Swapping side chains in a minibinder against a CheY-like receiver domain

The target is the CheY chemotaxis protein, or a CheY-like receiver domain, from Paracoccus chinensis.

Target sequence: MTANPPLAALKGCRVLVVEDEFFQAKDLARALSEAGAVPVGPVPSFRDAVEALDRNDVIDAAVLDINLRGQMAYEVADVLASRGIPFLFATGYDPELLPEAHRDRPIYEKPFRMDYLLAGVASLCAQSAAKA

Starting binder: DILQRFLRFDKKFKRQVDEIMWEAQDIFRRRQEDDDDFYYYRGGISEEDEEEELALLLELAKEQNFSDEQTEYLLSRFLQ

Folding the sequences together gives this model.
């Protein structure tokens, strides 16, 4: 039994990407798409993230930067948690800054290897599929 | 490589590029308002859609009075 779910769990998995730096967001969405996932967004702000969640019937997982345009994105994390959507952080910020409610979420500190992040997202996708 | 040449652009310019790219994406996305995939990433953009987005980027760069060098950077990042 491997320590990670196979990347096959990414296939068809709808992944919201919340990241305010455009090219980082584009690279992540492209990597997810090339791995067979269905990236949603990417979006750069809380308002756009909530709109994406509201306009899409199904979001299976999310990747979230903590710092969105100089503001902490804990409100996005709270919305994701309230909707039962598994998510991880991909961020350049110190994980010790995370509130207690989100301290157990997976964290990928920038710069991260894309294949490690994709494996983390695959795990979220597998969690979401098990609940379906 | 061209990205190495542009490492000297200041933080303000890099932020302006970022804002232009997000604005262009929003404008282009909203032009396709009949699409149920409004927020889905469109990997493998058709050649026709790419030309429209490039034209928009050039228009936005012109509005910001980007130099030729700054415009080259913007386009190089888009085509990656």
């Amino acid at each position: 039994m491997t320590a990670n779910p196979p990347l096959a769990a990414l296939k068809g998995c709808r992944v919201l990407v919340v990241e305010d730096e455009f090219f980082q967001a584009k690279d992540l969405a492209r990597a997810l798409s090339e791995a067979g996932a269905v990236p949603v967004g990417p979006v750069p702000s809380f308002r756009d993230a909530v709109e994406a969640l509201d306009r899409n019937d199904v979001i299976d997982a999310a990747v979230l930067d903590i710092n969105l345009r100089g503001q902490m994105a804990y409100e996005v994390a709270d919305v994701l948690a309230s909707r039962g959507i598994p998510f991880l952080f991909a961020t350049g910020y110190d994980p010790e800054l995370l509130p207690e409610a989100h301290r157990d979420r997976p964290i990928y500190e920038k710069p991260f290897r894309m294949d490690y992040l994709l494996a983390g997202v695959a795990s979220l996708c597998a969690q979401s599929a098990a609940k379906a | 490589d061209i990205l190495q040449r542009f490492l000297r652009f200041d933080k303000k310019f890099k932020r302006q590029v970022d804002e232009i790219m997000w604005e262009a994406q929003d404008i282009f996305r909203r032009r396709q308002e009949d699409d149920d995939d409004f927020y889905y990433y469109r990997g493998g953009i058709s050649e026709e859609d790419e030309e429209e987005e490039l034209a928009l980027l050039l228009e936005l760069a012109k509005e910001q009075n980007f130099s030729d060098e700054q415009t080259e950077y913007l386009l190089s990042r888009f085509l990656q």

All structures and outcomes here are computed predictions, and none has been checked by experiment.

In simulations of the complex, the D18V+W22F+Y39I variant binds far less favorably than the starting design, our first incumbent. It has no reliable placement, so we can only read what is given up. Asp18 hydrogen-bonds to the backbone of target Phe22. Binder Trp22, also on helix 2, lies against target Asp20, Phe22, Ala25 and Pro42 through Pro44, and bonds to the Asp20 backbone. Loop residue Tyr39 bonds to target Glu51. None of the new side chains can hydrogen-bond, a plausible cause.

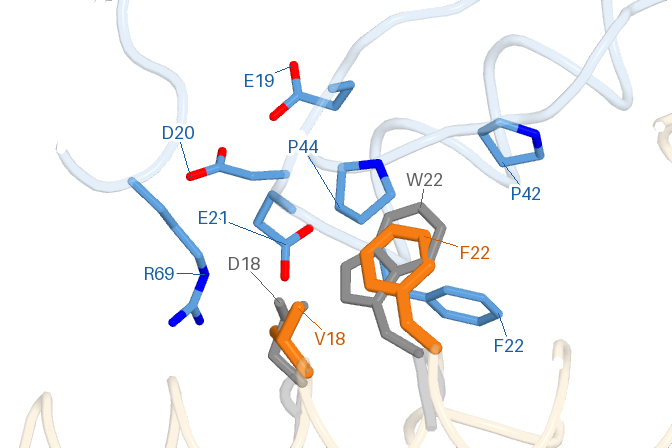
W22F and D18V near target Asp20, Glu21, Phe22 and Pro44, with old side chains gray, new ones orange and target residues blue. Throughout, dashed lines are the polar contacts of just the one model drawn; a bond that most other predictions lack is treated as absent in the text.

By the model's reckoning, D18R+Y39W+F78L is a weaker binder than the incumbent, and its position is again uncertain. Tryptophan may fit poorly where Tyr39 meets target Val43, Glu51 and Ala52, and arginine is much longer than Asp18. Phe78, on helix 4, only grazes target Phe23 at this stage.

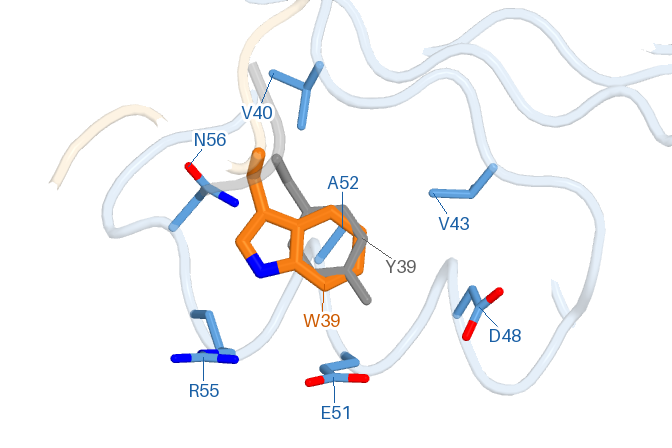
Y39W beside target Val43, Glu51, Ala52 and Arg55.

D18H+Y40W+Q80P is predicted to weaken binding greatly. Binder Tyr40 normally rests on target Val38 and Val40, while Gln80 has no lasting partner. Larger side chains at 18 and 40 may crowd the interface, but without a trustworthy structure that is conjecture.

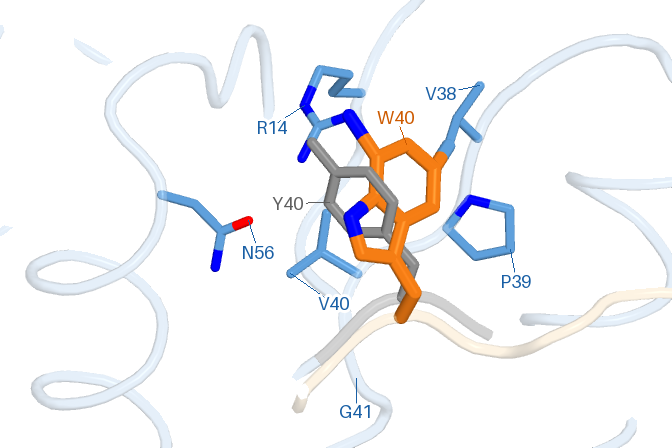
Y40W near target Arg14, Val38, Val40 and Asn56.

The D18A+F38Y+Y40W combination reduces predicted affinity. Ala18 loses the backbone hydrogen bond and only brushes target Phe22. In the loop, Tyr38 lacks the contact Phe38 had with target Arg55. Trp40 keeps target Val40 and bonds to Asn56 but releases Val38, and binder Tyr39 leaves target Val43. One new bond apparently cannot repay these scattered losses.

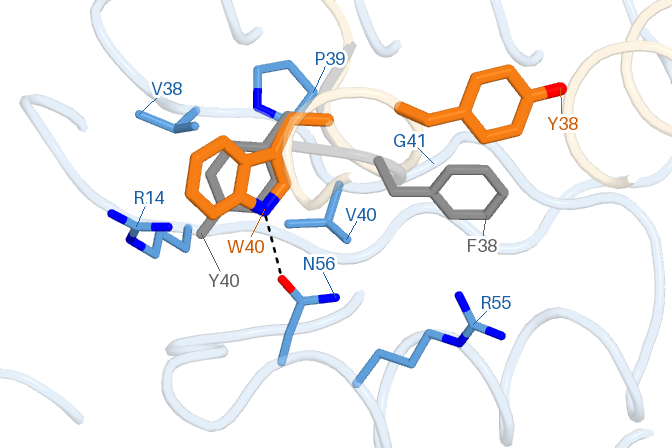
Y40W and F38Y near target Val38, Val40, Arg55 and Asn56.

With R8K+D18N+M21A, the modelled complex forms more readily, and this variant becomes the incumbent. Asn18 bonds to the backbone of both target Asp20 and Phe22. An amide can donate hydrogen bonds as well as accept them, and it brings no negative charge to this acidic loop. Ala21 keeps target Phe22 but gives up Phe23, and position 8 stays out of contact. Binder Arg29 now bonds to the backbone of target Gly41 and Pro42, taking over Pro42 from Gln25, and Glu50 forms a salt bridge with target Lys26. Asn18 is an attractive explanation, though the smaller Ala21 may also let the helix settle.

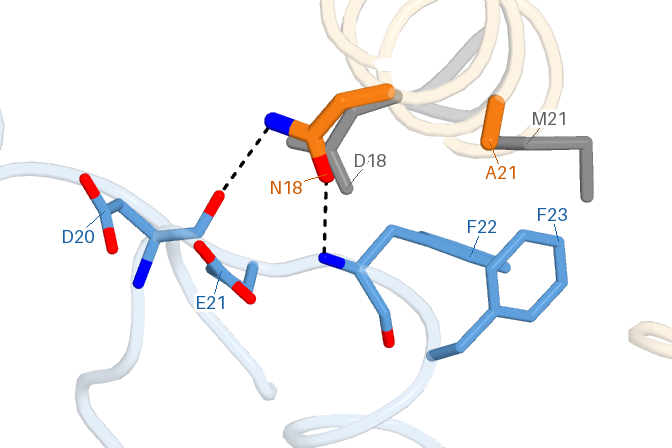
D18N and M21A beside target Asp20, Glu21, Phe22 and Phe23.

Introduced into that incumbent, Q25L+D36E+Y40E produces a computed gain in binding and is carried forward. Leu25 meets target Phe22 as glutamine did, but offers the ring a wholly nonpolar partner. Glu40 keeps target Val38 while losing the contact and hydrogen bond that Tyr40 had acquired with Arg14. Position 36 has no stable partner either way. Since no contact is added, better chemical matching at Phe22 is only a reasonable guess.

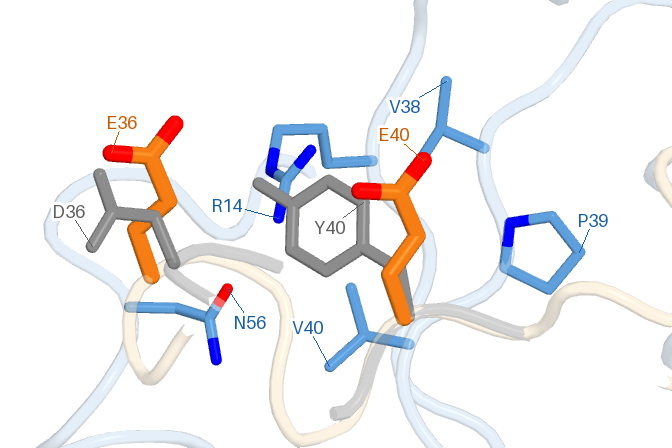
Y40E and D36E, with target Arg14, Val38, Val40 and Asn56.

In the simulated complex, A21V+G43S+E53F binds far less favorably than the incumbent. Val21 still touches target Phe22, but binder Leu25 comes off that ring, Phe78 shifts toward it, and Glu50 loses target Lys26. Ser43 skims target Ser33 as glycine did, and Phe53 finds no partner. A branched side chain at 21 may disturb the fit around Phe22.

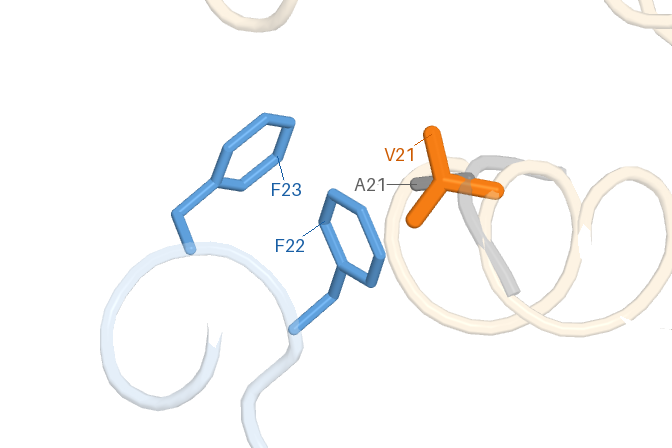
A21V against target Phe22 and Phe23.

The model rates E53D+R77K+F78L a weaker binder than the incumbent. On helix 4, Lys77 and Leu78 both keep target Phe23, but leucine misses Lys26, which Phe78 by now touches. The bridge from binder Glu50 to that lysine also goes, and Asp53 loses a faint contact with target Phe22. The phenyl ring may help by supporting the lysine's aliphatic stem.

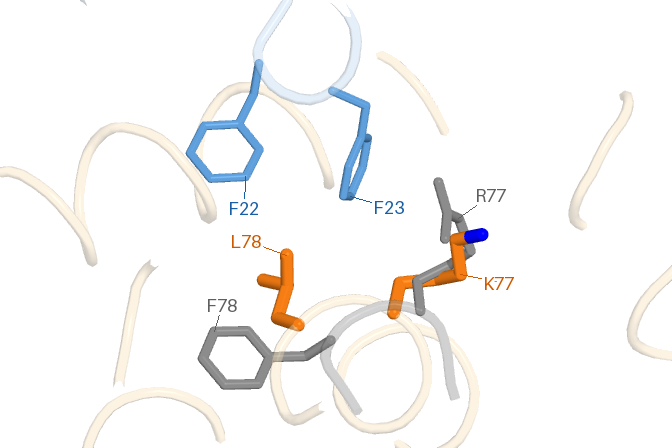
F78L and R77K near target Phe22 and Phe23, with the old binder laid onto the new pose.

Y39V+E40N+E53I is expected to leave binding about unchanged, so the incumbent stays. Val39 loses nearly everything Tyr39 did, including its backbone bond to target Gly41, and Asn40 leaves target Val38. The binder shifts, however. Its Tyr41 abandons target Ala29, Arg30 and Ser33 to take over Gly41 and Val43, while Ile53 reaches target Phe22. One tyrosine seems to stand in for the other.

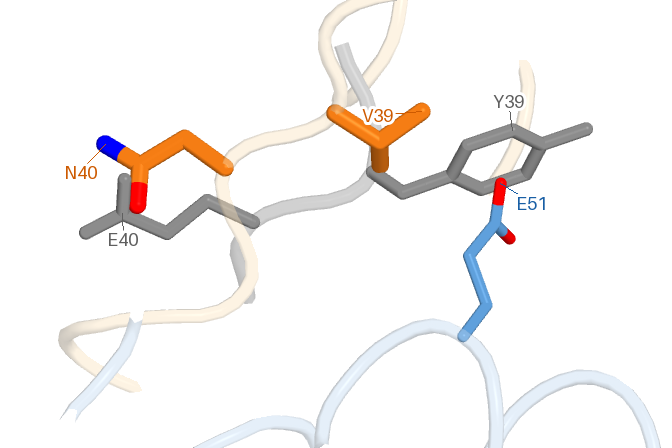
Y39V and E40N with target Glu51, the old binder laid onto the new pose.

The L25M+Y39Q+F78T swaps lower the predicted affinity. The binder moves again, but nothing takes over for Tyr39, and Gln39 has no lasting contact. Its loop neighbors Phe38, Glu40 and Tyr41 lose target Arg55, Val38 and Ala29, respectively. Thr78 keeps only target Phe23. Binder Met25 and Glu53 both reach target Lys26, apparently too little to offset a loosened loop.

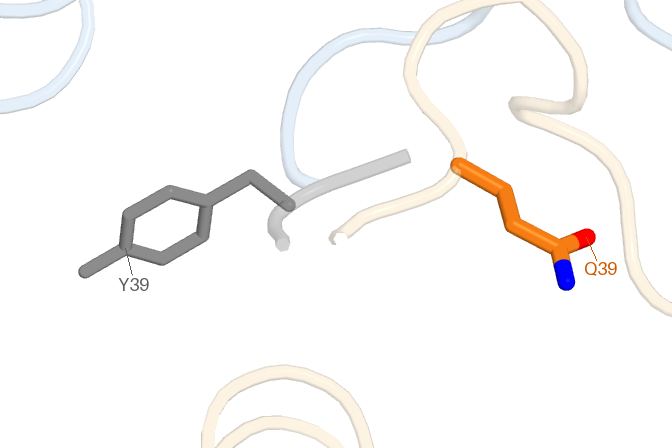
Y39Q, with the old binder laid onto the new pose and no target residue close enough to draw.

Upon V17M+N18D+L25I, the complex is predicted to form much less readily. Met17 and Ile25 preserve their contacts with target Phe23 and Phe22. Asp18, however, loses the bond to the target Asp20 backbone and puts a negative charge against Glu21 again, and binder Glu50 loses its salt bridge. This supports asparagine at 18, although the other two swaps could share the cost.

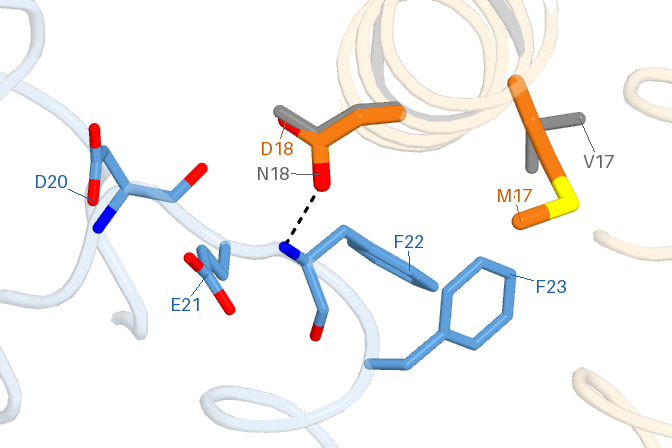
N18D and V17M beside target Asp20, Glu21, Phe22 and Phe23.

Placed in the incumbent, E40D+I45V+E50Q produces no net change in modelled binding and is not kept. Gln50, on helix 3, forfeits salt bridges to target Lys26 and Arg30, while Asp40 trades contact with target Val38 for a bridge to Arg14. Position 45 only skims target Ser33 either way. The charge pairs may cancel, or these bridges may be worth little.

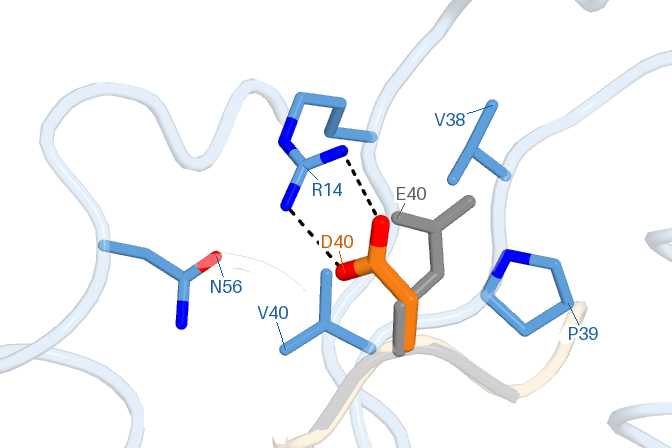
E40D near target Arg14, Val38 and Val40.

In simulations, the N18Y+W22V+Q80D variant binds far less favorably than the incumbent and cannot be placed reliably. Valine has neither the reach nor the ring NH of binder Trp22, and tyrosine is unlikely to reproduce the compact backbone bonding of Asn18. Those changes look more serious than replacing Gln80, which only grazes target Arg30.

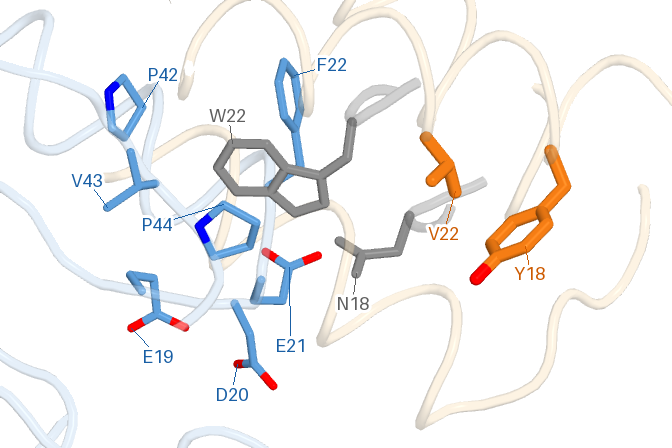
W22V and N18Y near target Asp20, Phe22, Pro42 and Pro44, with the variant laid onto the earlier design's pose.

By the model's estimate, D1S+D35G+F38Y is a stronger binder than the incumbent, which it replaces. Asp35 gives up its salt bridge to target Arg55, but Gly35 bonds to that residue through its own backbone, and Tyr38 lies against it as Phe38 did. Ser1 is out of contact. Glycine may let the loop fit Arg55 better, even though binder Glu36 now approaches the like-charged target Asp57. F38Y appeared earlier in a losing variant, so its own contribution is unclear.

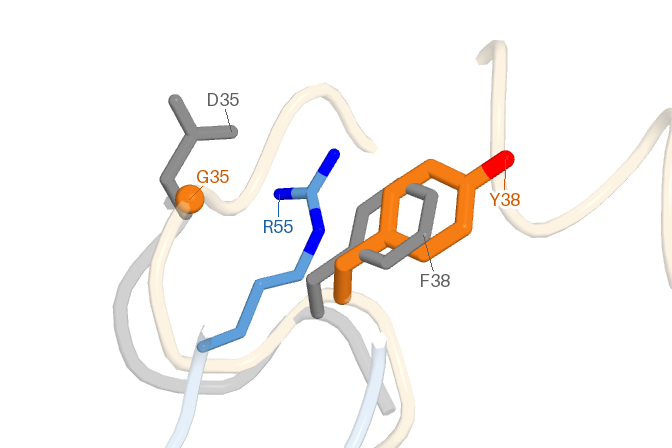
F38Y and D35G around target Arg55.

E33G+G43P+F78Y is predicted to weaken binding. Tyr78 keeps target Phe23 but loses Lys26, as does binder Glu50. Pro43 makes firmer contact with target Ser33, binder Asp34 gains a bridge to target Arg55, and position 33 remains out of contact. The losses at Lys26 may outweigh those gains, or proline may constrain the loop awkwardly.

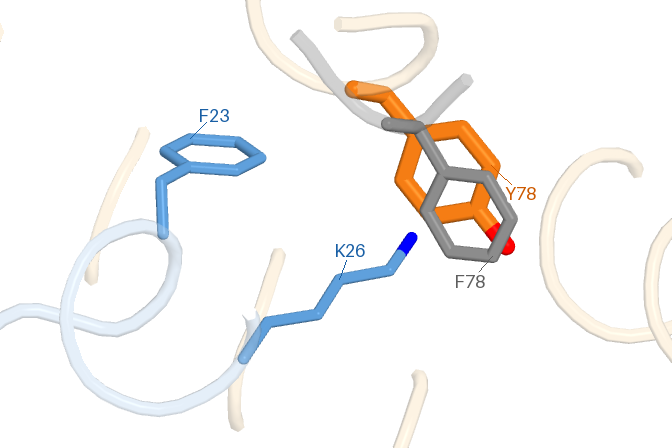
F78Y beside target Phe23 and Lys26.

The G44N+A55S+F78Y set also reduces computed affinity. Binder positions 44 and 55 have no stable target contact before or after. Tyr78 now lies against target Phe22 and Phe23, and meets Lys26 through a hydrogen bond from its own backbone instead of by packing. The contacts offer no clear reason for the decline.

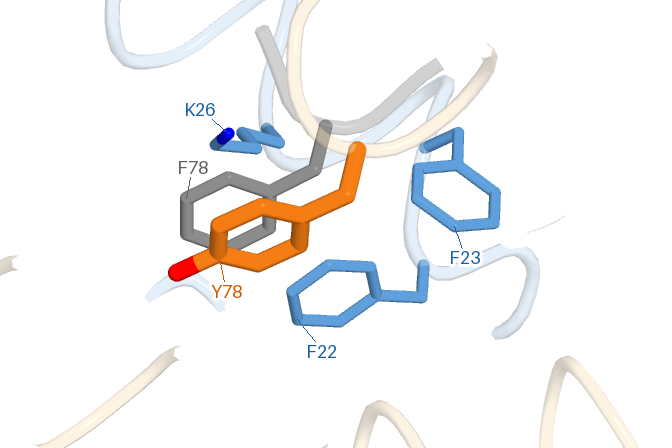
F78Y with target Phe22, Phe23 and Lys26.

With R42Q+F66M+F78Y, the modelled complex forms much less readily. Tyr78 again moves toward target Phe22 and off Lys26, and binder Glu50 loses its bridge. Neither 42 nor 66 holds the target, so any effect they have is probably indirect. Tyr78 recurs in these losses, making its added hydroxyl suspect, but that does not explain why this one is so large.

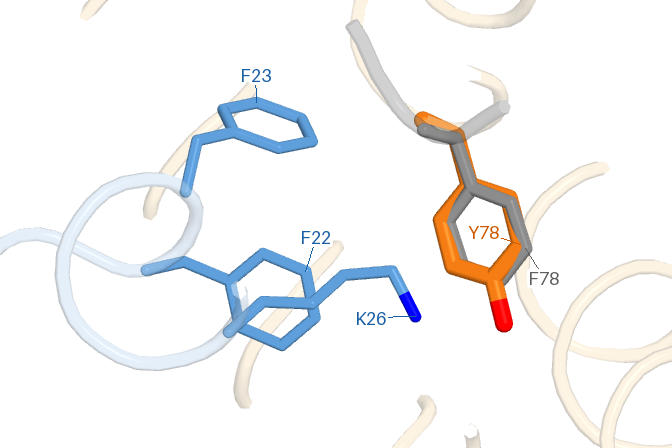
F78Y near target Phe22, Phe23 and Lys26.

Introduced into the incumbent, V17I+W22N+R77I produces a large predicted loss in binding. Asn22 retains the bond to the target Asp20 backbone and still touches Phe22 and Pro44, but loses the tryptophan's packing against Asp20, Ala25, Pro42 and Val43. Ile17 slips from target Phe23, while Ile77 touches both phenylalanines. Binder Gly35 and Tyr39 release target Arg55, Glu50 loses Lys26, and Asp26 nears the like-charged target Asp48. The hydrogen bond alone seems a poor substitute for the broad indole ring.

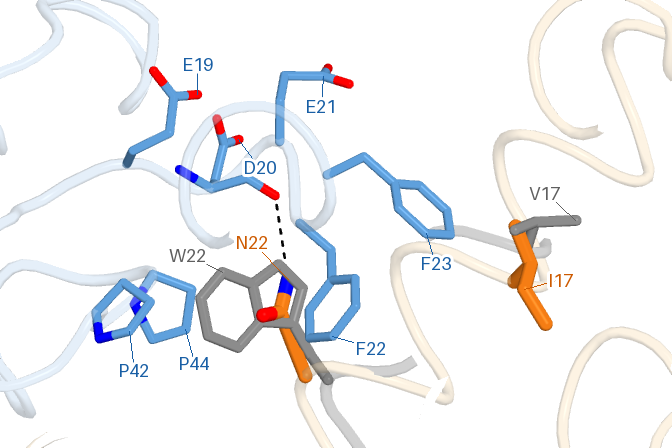
W22N and V17I near target Asp20, Phe22, Phe23, Pro42 and Pro44.

The best design is therefore the D1S+D35G+F38Y variant, which also carries R8K+D18N+M21A and Q25L+D36E+Y40E. It is predicted to bind far better than the start, and its interface is modelled with confidence.

Final binder: SILQRFLKFDKKFKRQVNEIAWEALDIFRRRQEDGEDYYEYRGGISEEDEEEELALLLELAKEQNFSDEQTEYLLSRFLQ

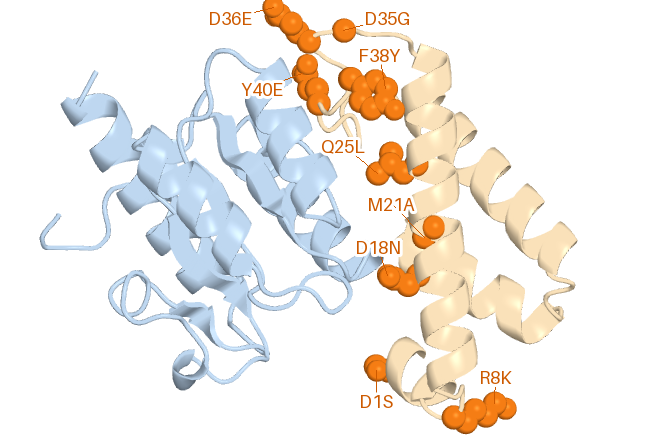
The whole final complex, with the target pale blue, the binder pale orange and side chains that differ from the start as orange spheres.

No swap was tested alone, so the lessons are inferences. On helix 2, the predictions favor tryptophan at 22, spanning the target's Asp20 to Ala25 and Pro42 to Pro44 segments, and a small neutral amide at 18 to bond with the backbone of its acidic loop. Arg29 secures the backbone of target Gly41 and Pro42. The target's Phe22 and Phe23 suit nonpolar company: Val17, a small Ala21 and Leu25, along with Leu74, the stem of Arg77 and Phe78 from helix 4.

In the binder's loop, the predictions favor a tyrosine able to pair backbones with target Gly41 and cover Val43, normally Tyr39, with Tyr41 pairing alongside at target Pro39. Gly35 and an aromatic residue at 38 suit target Arg55. An acid at 40 is acceptable, and the bridge from Glu50 to target Lys26 accompanies the better designs without appearing indispensable.

What the predictions discourage is shrinking Trp22, putting charge or bulk at 18, branching at 21, tryptophan at 39 or 40, and replacing Phe78, even with tyrosine.